Student: An aspartate in a loop, just ahead of a cysteine and two prolines, stands out at this site on a Streptococcus GNAT family acetyltransferase.

The target is: MKISQFSKHYQVRKLADADLEQVLVLYQTNPLYFEHFPPLPSLESLANDLVDCPPGKELSDKYFLGFWDKERLVAILDLIDGYPTEDTAYIGLFMVDSRLAGQGLGSKVIAELLSRLATHFKKVRLGYVESNPQASHFWSKVGFCPTGEVKELAGKTIVIAEYALDEY

The starting binder, a nanobody numbered sequentially along its chain, is: QLQLVESGGGLVQAGGSLRLSCTASGSTGSMGWFRQGPGKEREFVAYIGRLGTDTYYADSVKGRFTISRDNAKNTLYLQMNSLKSEDTAVYYCAAIGSIGNYYFDVWGKGTRVTVSS

Predicted starting complex, target first:
Amino acid sequence: MKISQFSKHYQVRKLADADLEQVLVLYQTNPLYFEHFPPLPSLESLANDLVDCPPGKELSDKYFLGFWDKERLVAILDLIDGYPTEDTAYIGLFMVDSRLAGQGLGSKVIAELLSRLATHFKKVRLGYVESNPQASHFWSKVGFCPTGEVKELAGKTIVIAEYALDEY
Amino acid sequence: QLQLVESGGGLVQAGGSLRLSCTASGSTGSMGWFRQGPGKEREFVAYIGRLGTDTYYADSVKGRFTISRDNAKNTLYLQMNSLKSEDTAVYYCAAIGSIGNYYFDVWGKGTRVTVSS
């Protein structure tokens, strides 16, 4: 995958240890995201996020990306190539600097991403906390549909949702 | 398909210690321990990141339980000290399906721990 093609407006590149202080600042603009799963984010937990993969995947399958406006980190995406199946892209995290929210930035970024992923995958899959109204509203708005599968995390229900990609 | 197998459960007196193990059939990312007591819902116990340094514990076990892992052996551990009767449960090993820890996708069958007074 050519990650530079994921956005027409932002520079897209893999995040590294040198970026983690800016990543932490962006995480802190989204406190509701962490309300449902302690601990609060730290440089140590972010260092783990750089390398964490689902079962059976390796770091070479992982795209932990920053979307940059010059030197300003605007959004973060964690994308796994081929999970749980080879024809599926998995979104582990998508987060926008909330100080830039309210302009449809997140929806525009996801729409461009989905268009680009359609040349490589048949579907995109993710999970969100059922009791998080911001997450459920956002993913529904951009076209993700619950599959009927649910998972458990620390007493919370996780809704599994997918987006079917067109092959053209 | 990834398989997780727990071991090390048993009967132990209150105040005692027990060490649980979970062997994975392949490499895994972040992992956790959960437990289900009699008549209760499954509850979170402890979490460890892939690197083995990022850990988190439920308040009910902080200071008594220690989670660790040996990635060369694909094995997760739970050292349980100062056990109480309320720690009686079936303990489950789990591996996350993605980063961000919104759900655990792969589960073991569990190992029983009984704490007698």

How do they meet?

Tutor: Every structure and outcome we discuss comes from computation, not measurement. That aspartate is target Asp52, and binder Ser30 hydrogen-bonds to it and to target Asn48. Binder Arg50 and Leu51 rest against target Val51, while binder Tyr102 and Tyr103 reach the target's strands. This design is our first reference, the best so far, on which replacements are made.

Student: What happens with G97L/D105M?

Tutor: Predicted affinity decreases sharply. Binder Gly97 has no stable target contact, and binder Asp105 only grazes target Lys151. The variant cannot be placed reliably, so contacts don't explain the loss. Perhaps the binder's loop needs glycine's flexibility.

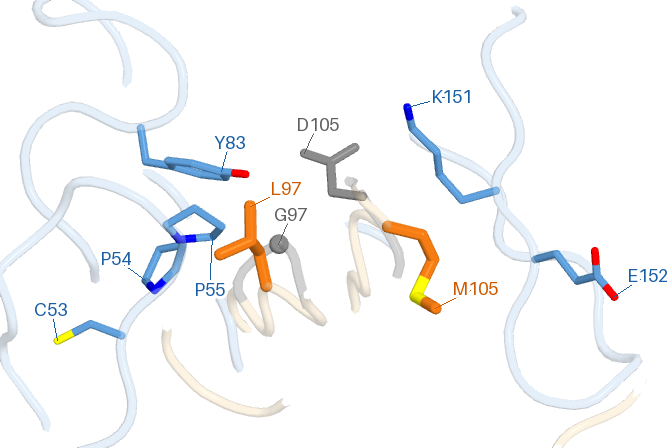
G97L/D105M is overlaid on the earlier pose near target Pro55, Tyr83 and Lys151, with old side chains gray, new ones orange and target residues blue. These views use one predicted model apiece and draw its polar contacts as dashes; the description keeps to bonds found in a majority of the models.

Student: And S30H/D105N?

Tutor: Computed binding goes far down, again without a trustworthy pose. A bulky histidine may not fit where binder Ser30 bonds to target Asn48 and Asp52, though the other replacement could also contribute.

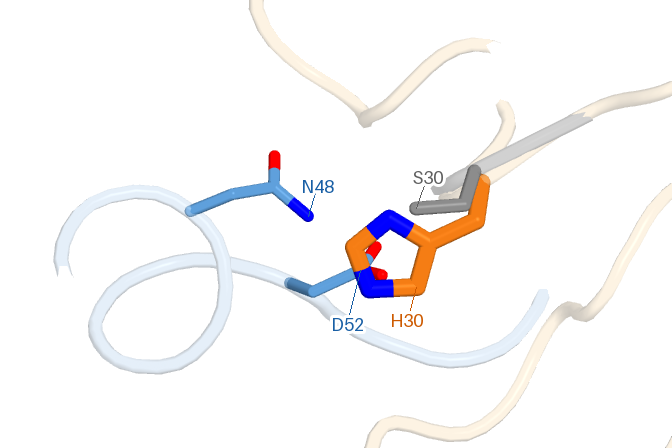
S30H is overlaid on the earlier pose beside target Asn48 and Asp52.

Student: What about N101R/D105F?

Tutor: Predicted affinity increases, making this the reference. Binder Asn101 has no lasting contact, whereas arginine forms salt bridges with target Asp49 and Asp78 and lies against target Gly92 and Leu93. Its long, positive side chain plausibly suits these acids, despite target Lys62 nearby. Binder Phe105 adds a hydrophobic contact with target Leu153, so either replacement may be responsible. Binder Leu2 leaves target Pro55.

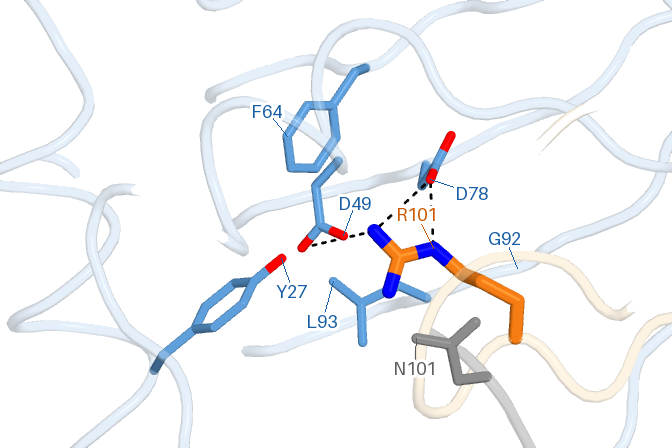
N101R is shown near target Asp49, Asp78 and Leu93, with the old binder overlaid on the new pose.

Student: How does I99W/F105P fare?

Tutor: It is expected to enhance affinity, and both replacements carry forward. Binder Ile99 only brushes target Pro38, while tryptophan's broad ring covers target Phe37 and Pro38, a reasonable match of nonpolar surfaces. Binder Pro105 gives up target Leu153, but may stiffen the loop. Binder Tyr103 also gains a backbone hydrogen bond to target Lys151, and binder Arg101 no longer sits near the like charge of target Lys62.

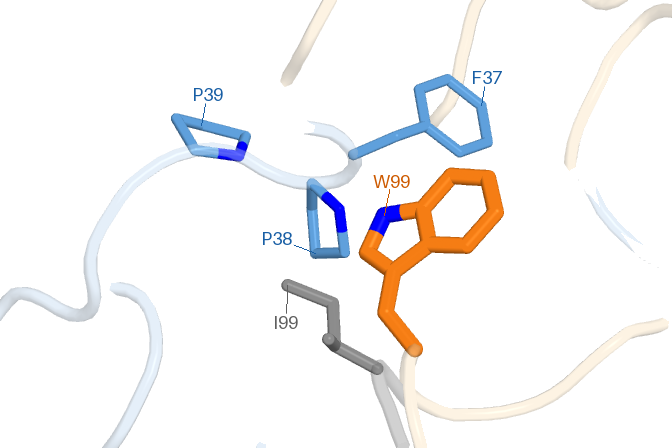
I99W is shown with target Phe37, Pro38 and Pro39.

Student: What does T53S/R101L do?

Tutor: Computed binding goes down. Binder Leu101 still touches target Asp49 and Asp78, but cannot form arginine's salt bridges, probably leaving those charges poorly compensated. Binder Ser53 also loses threonine's hydrogen bond to target Glu44. The reference stays.

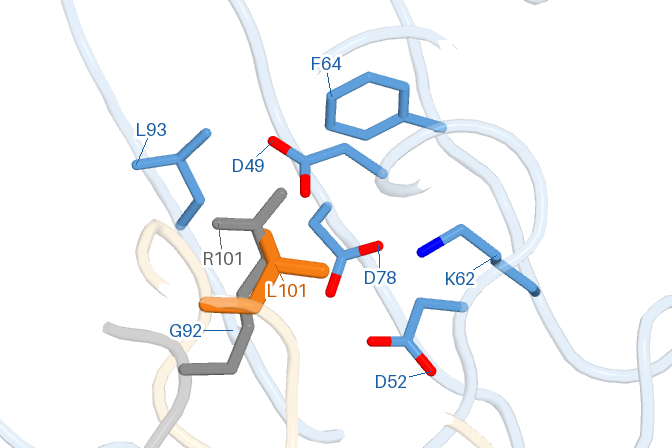
R101L is shown among target Asp49, Asp78, Gly92 and Leu93.

Student: And the round with G29L/F104L?

Tutor: That variant is less likely to bind, by the model. Binder Leu29 reaches target Pro54 and Pro55, where glycine only skims the preceding residues. But binder Leu104 shifts toward target Tyr83 and Pro84, abandoning phenylalanine's contacts with target Lys151 and Ile160. Binder Ala95 loses target Pro55 too, so the new packing may simply displace better packing.

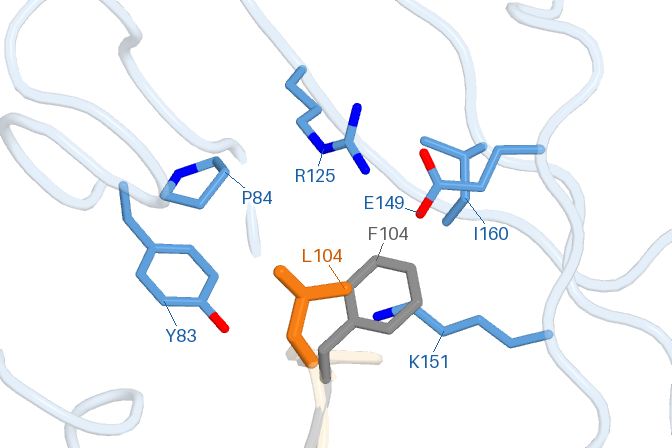
F104L is shown with target Tyr83, Pro84, Lys151 and Ile160.

Student: What comes of Y102P/F104D?

Tutor: Predicted affinity is about unchanged, so the reference stands. Binder Pro102 keeps tyrosine's backbone hydrogen bond to target Tyr90 but loses target Leu153. Binder Asp104 exchanges phenylalanine's packing for a salt bridge with target Lys151. That may offset losses, which include binder Ser98's hydrogen bonds to target Asp52.

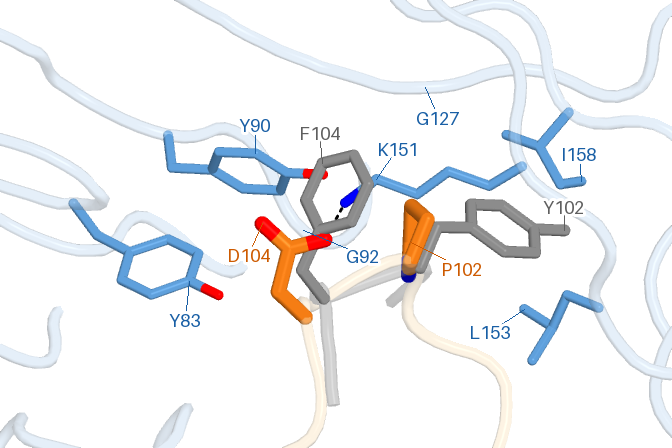
Y102P/F104D is shown with target Tyr83, Tyr90, Lys151 and Leu153.

Student: How about D54Y/Y102W?

Tutor: Computed binding goes up, and this becomes the reference. Binder Trp102 retains tyrosine's contacts, adds target Phe37 and Val129, and gains a backbone hydrogen bond to target Lys151. The larger ring seems to fill this hydrophobic area more fully. Binder Tyr54 keeps aspartate's contact with target Ser45 and adds packing and a backbone hydrogen bond with target Glu44. This round cannot separate their effects.

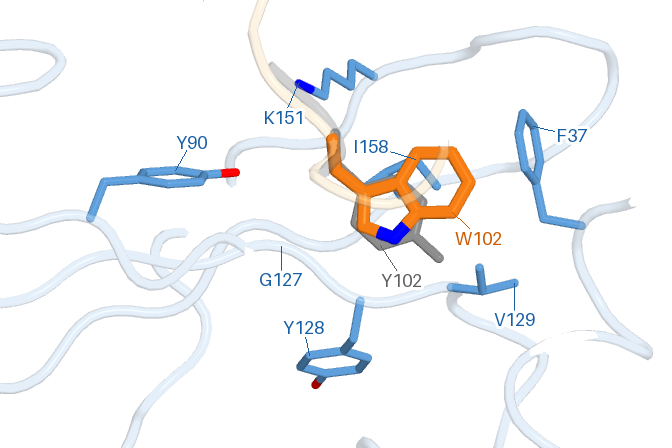
Y102W is shown with target Phe37, Tyr90, Val129 and Lys151.

Student: What follows from S30R/R101D?

Tutor: Predicted affinity decreases steeply, and no reliable pose emerges. Binder Asp101 would bring negative charge toward target Asp49 and Asp78, where arginine pairs with both. Binder Arg30 might also crowd the spot where serine makes its hydrogen bonds.

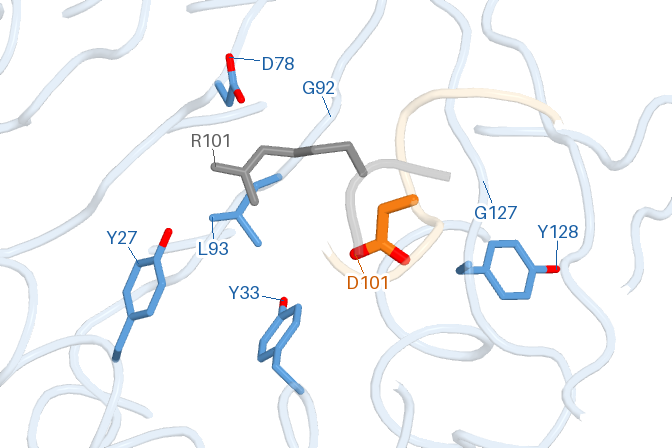
R101D is shown with target Tyr27, Asp78, Gly92 and Leu93.

Student: And S98K/V106I?

Tutor: This pair is expected to reduce affinity greatly. Binder Ser98 hydrogen-bonds to target Asp49 and Asp52. Lysine makes a salt bridge to the former but keeps only the backbone bond to the latter. Binder Ile106 touches target Pro55 just as valine does. Binder Ser30 and Arg101 lose bonds to target Asn48 and Tyr90 respectively, suggesting that a long side chain disturbs this network even when its charge is complementary.

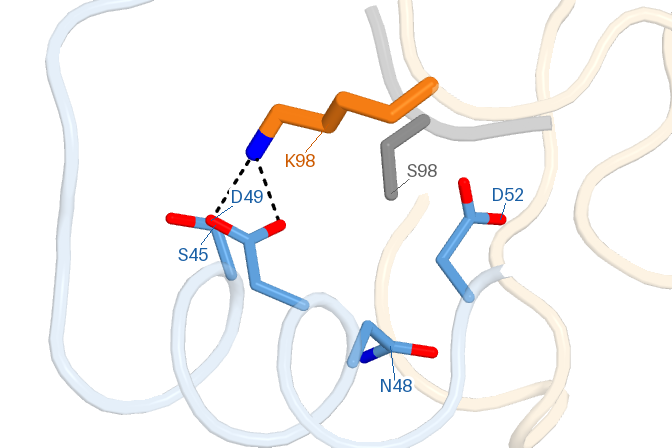
S98K is shown beside target Asn48, Asp49 and Asp52.

Student: Where does Y54G/P105K land?

Tutor: Computed binding goes down. Without the ring, binder Gly54 hardly reaches target Glu44 and loses the backbone bond there. Neither proline nor lysine at binder position 105 holds a steady contact, so any effect of that replacement is presumably indirect, perhaps through loop shape.

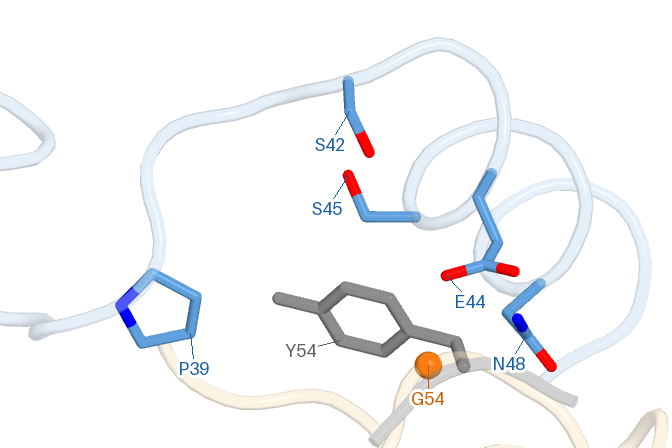
Y54G is shown with target Glu44, Ser45 and Asn48.

Student: What about Y54D/F104D?

Tutor: By the model, it is about as likely to bind as the reference, which stays. Binder Asp54 keeps only target Ser45, while binder Asp104 again trades packing for a salt bridge with target Lys151. Either binder Tyr54 contributes little, or the salt bridge makes up for its removal.

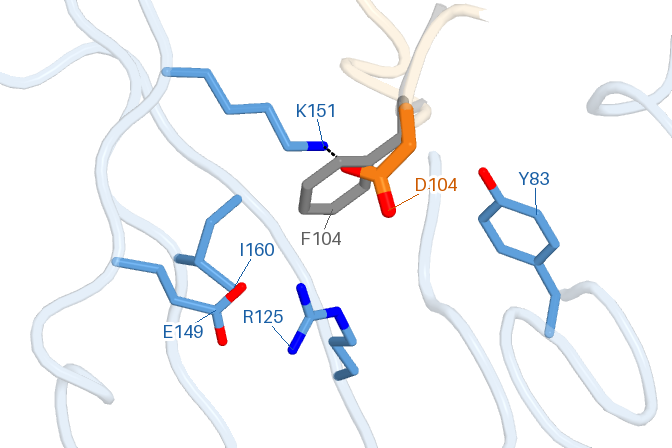
F104D is shown with target Tyr83, Lys151 and Ile160.

Student: And W99Y/F104D?

Tutor: Predicted affinity decreases. Binder Tyr99 meets target Phe34 instead of tryptophan's partner, target Phe37, and binder Asp104 now pairs with target Arg125. Binder Arg101 and Trp102 lose backbone bonds to target Tyr90 and Lys151 respectively. Since F104D appears in two neutral rounds, losing tryptophan is the likelier cause, although it isn't isolated.

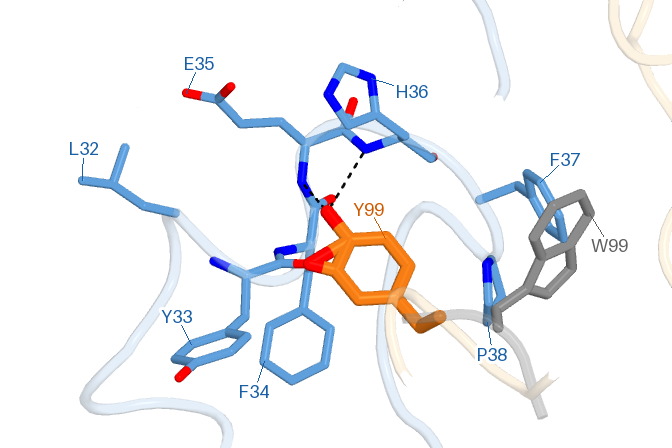
W99Y is shown with target Phe34, Phe37 and Pro38.

Student: How does R50S/P105M turn out?

Tutor: It is much less likely to bind, by the model. Binder Ser50 preserves the backbone bond to target Asn48 but lacks arginine's long stem against target Val51. Binder Met105 gains target Leu153, which proline doesn't reach, while binder Trp102 loses target Gly127 and Val129. The new contact may come at the expense of a well-seated tryptophan.

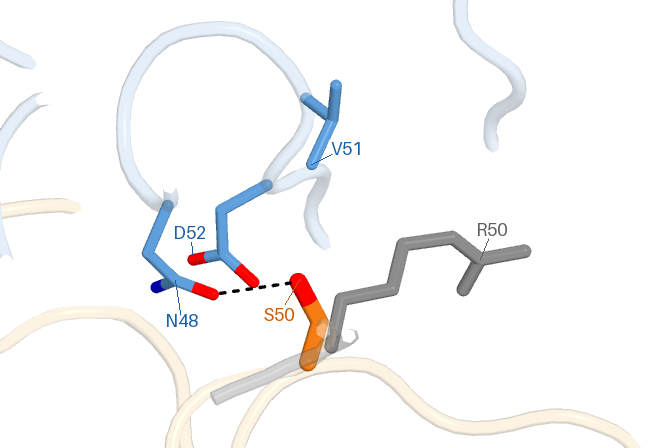
R50S is shown with target Asn48, Val51 and Asp52.

Student: What does Y54H/G100W give?

Tutor: A decrease in predicted affinity. Binder His54 still lies against target Glu44 and Ser45, without tyrosine's backbone bond. Binder Trp100 touches target Phe34 and hydrogen-bonds to the backbone of target Phe37, where glycine makes scant contact. Those gains don't explain the decline, though glycine may allow a turn that tryptophan strains.

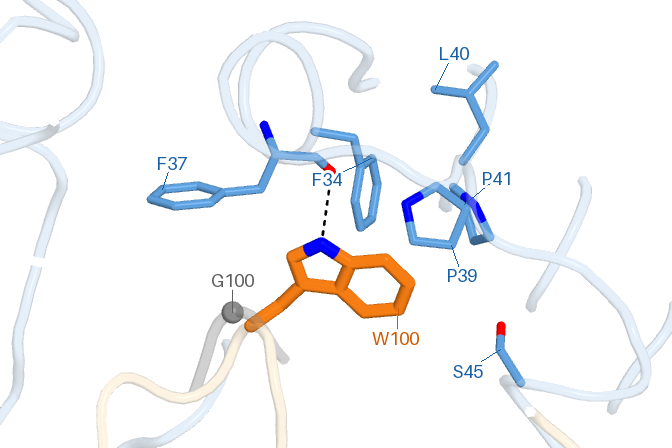
G100W is shown with target Phe34, Phe37 and Pro39.

Student: And R101Q/Y103W?

Tutor: These replacements are expected to reduce affinity. Neutral binder Gln101 hydrogen-bonds to target Asp78, probably a poor substitute for arginine's salt bridges. Binder Trp103 keeps target Pro54 and Tyr90 and adds target Cys53, but loses tyrosine's contacts with target Ile80, Tyr83 and Lys151. A larger ring need not fit better.

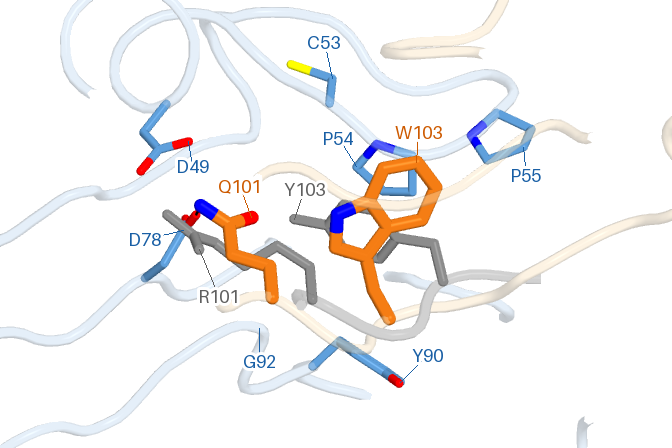
R101Q/Y103W is shown with target Asp49, Pro54, Asp78 and Tyr90.

Student: What happens with Y54D/R101N?

Tutor: Computed binding goes down a long way. Binder Asn101 hydrogen-bonds to target Asp78 but, being short and uncharged, replaces neither salt bridge. Binder Asp54 again loses target Glu44. Y54D is tolerated alongside F104D, so suspicion falls mainly on removing the arginine.

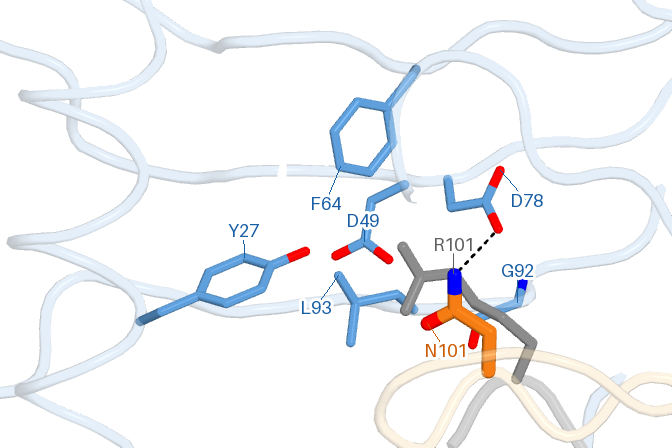
R101N is shown with target Asp49, Asp78 and Gly92.

Student: And S30D/Y103T?

Tutor: Predicted affinity decreases greatly. Binder Asp30 keeps serine's bond to target Asn48, but puts a negative charge beside target Asp52. Binder Thr103 scarcely reaches target Tyr90, giving up tyrosine's broad packing. Repulsion and lost surface could both contribute.

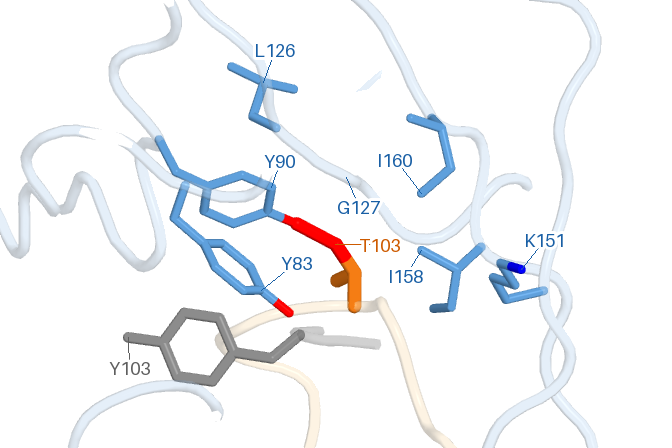
Y103T is shown with target Tyr83, Tyr90 and Lys151.

Student: Which design is best overall?

Tutor: The one carrying D54Y/I99W/N101R/Y102W/D105P. Its predicted affinity is far above the starting design's, and its interface is modelled with confidence.

Its sequence is: QLQLVESGGGLVQAGGSLRLSCTASGSTGSMGWFRQGPGKEREFVAYIGRLGTYTYYADSVKGRFTISRDNAKNTLYLQMNSLKSEDTAVYYCAAIGSWGRWYFPVWGKGTRVTVSS

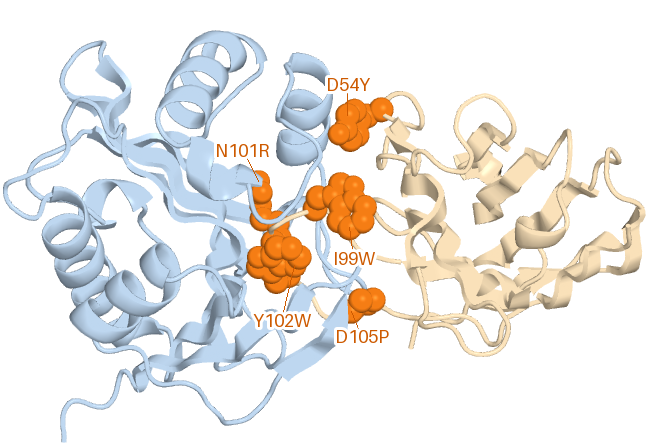
The final complex has the target pale blue and the binder pale orange, with side chains that differ from the start as orange spheres.

Student: So what does this target want from a binder?

Tutor: Replacements come in pairs here, so individual preferences are inferences. The predictions favor binder Arg101, long and positive, between target Asp49 and Asp78. Around it they favor aromatics: binder Trp99 on target Phe37, binder Trp102 across target Val129, Leu153 and Ile158, and binder Tyr103 against target Ile80, Tyr83 and Tyr90. They also favor small hydroxyl groups at binder Ser30 and Ser98 beside target Asp52, and binder Arg50's stem on target Val51.

There is some latitude at binder position 104, where phenylalanine or aspartate can engage target Lys151, and binder Tyr54 can give way to aspartate alongside F104D. The predictions favor avoiding neutral or acidic residues at binder position 101, bulk or charge at its two serines, and large side chains in place of binder Gly29, Gly97 and Gly100.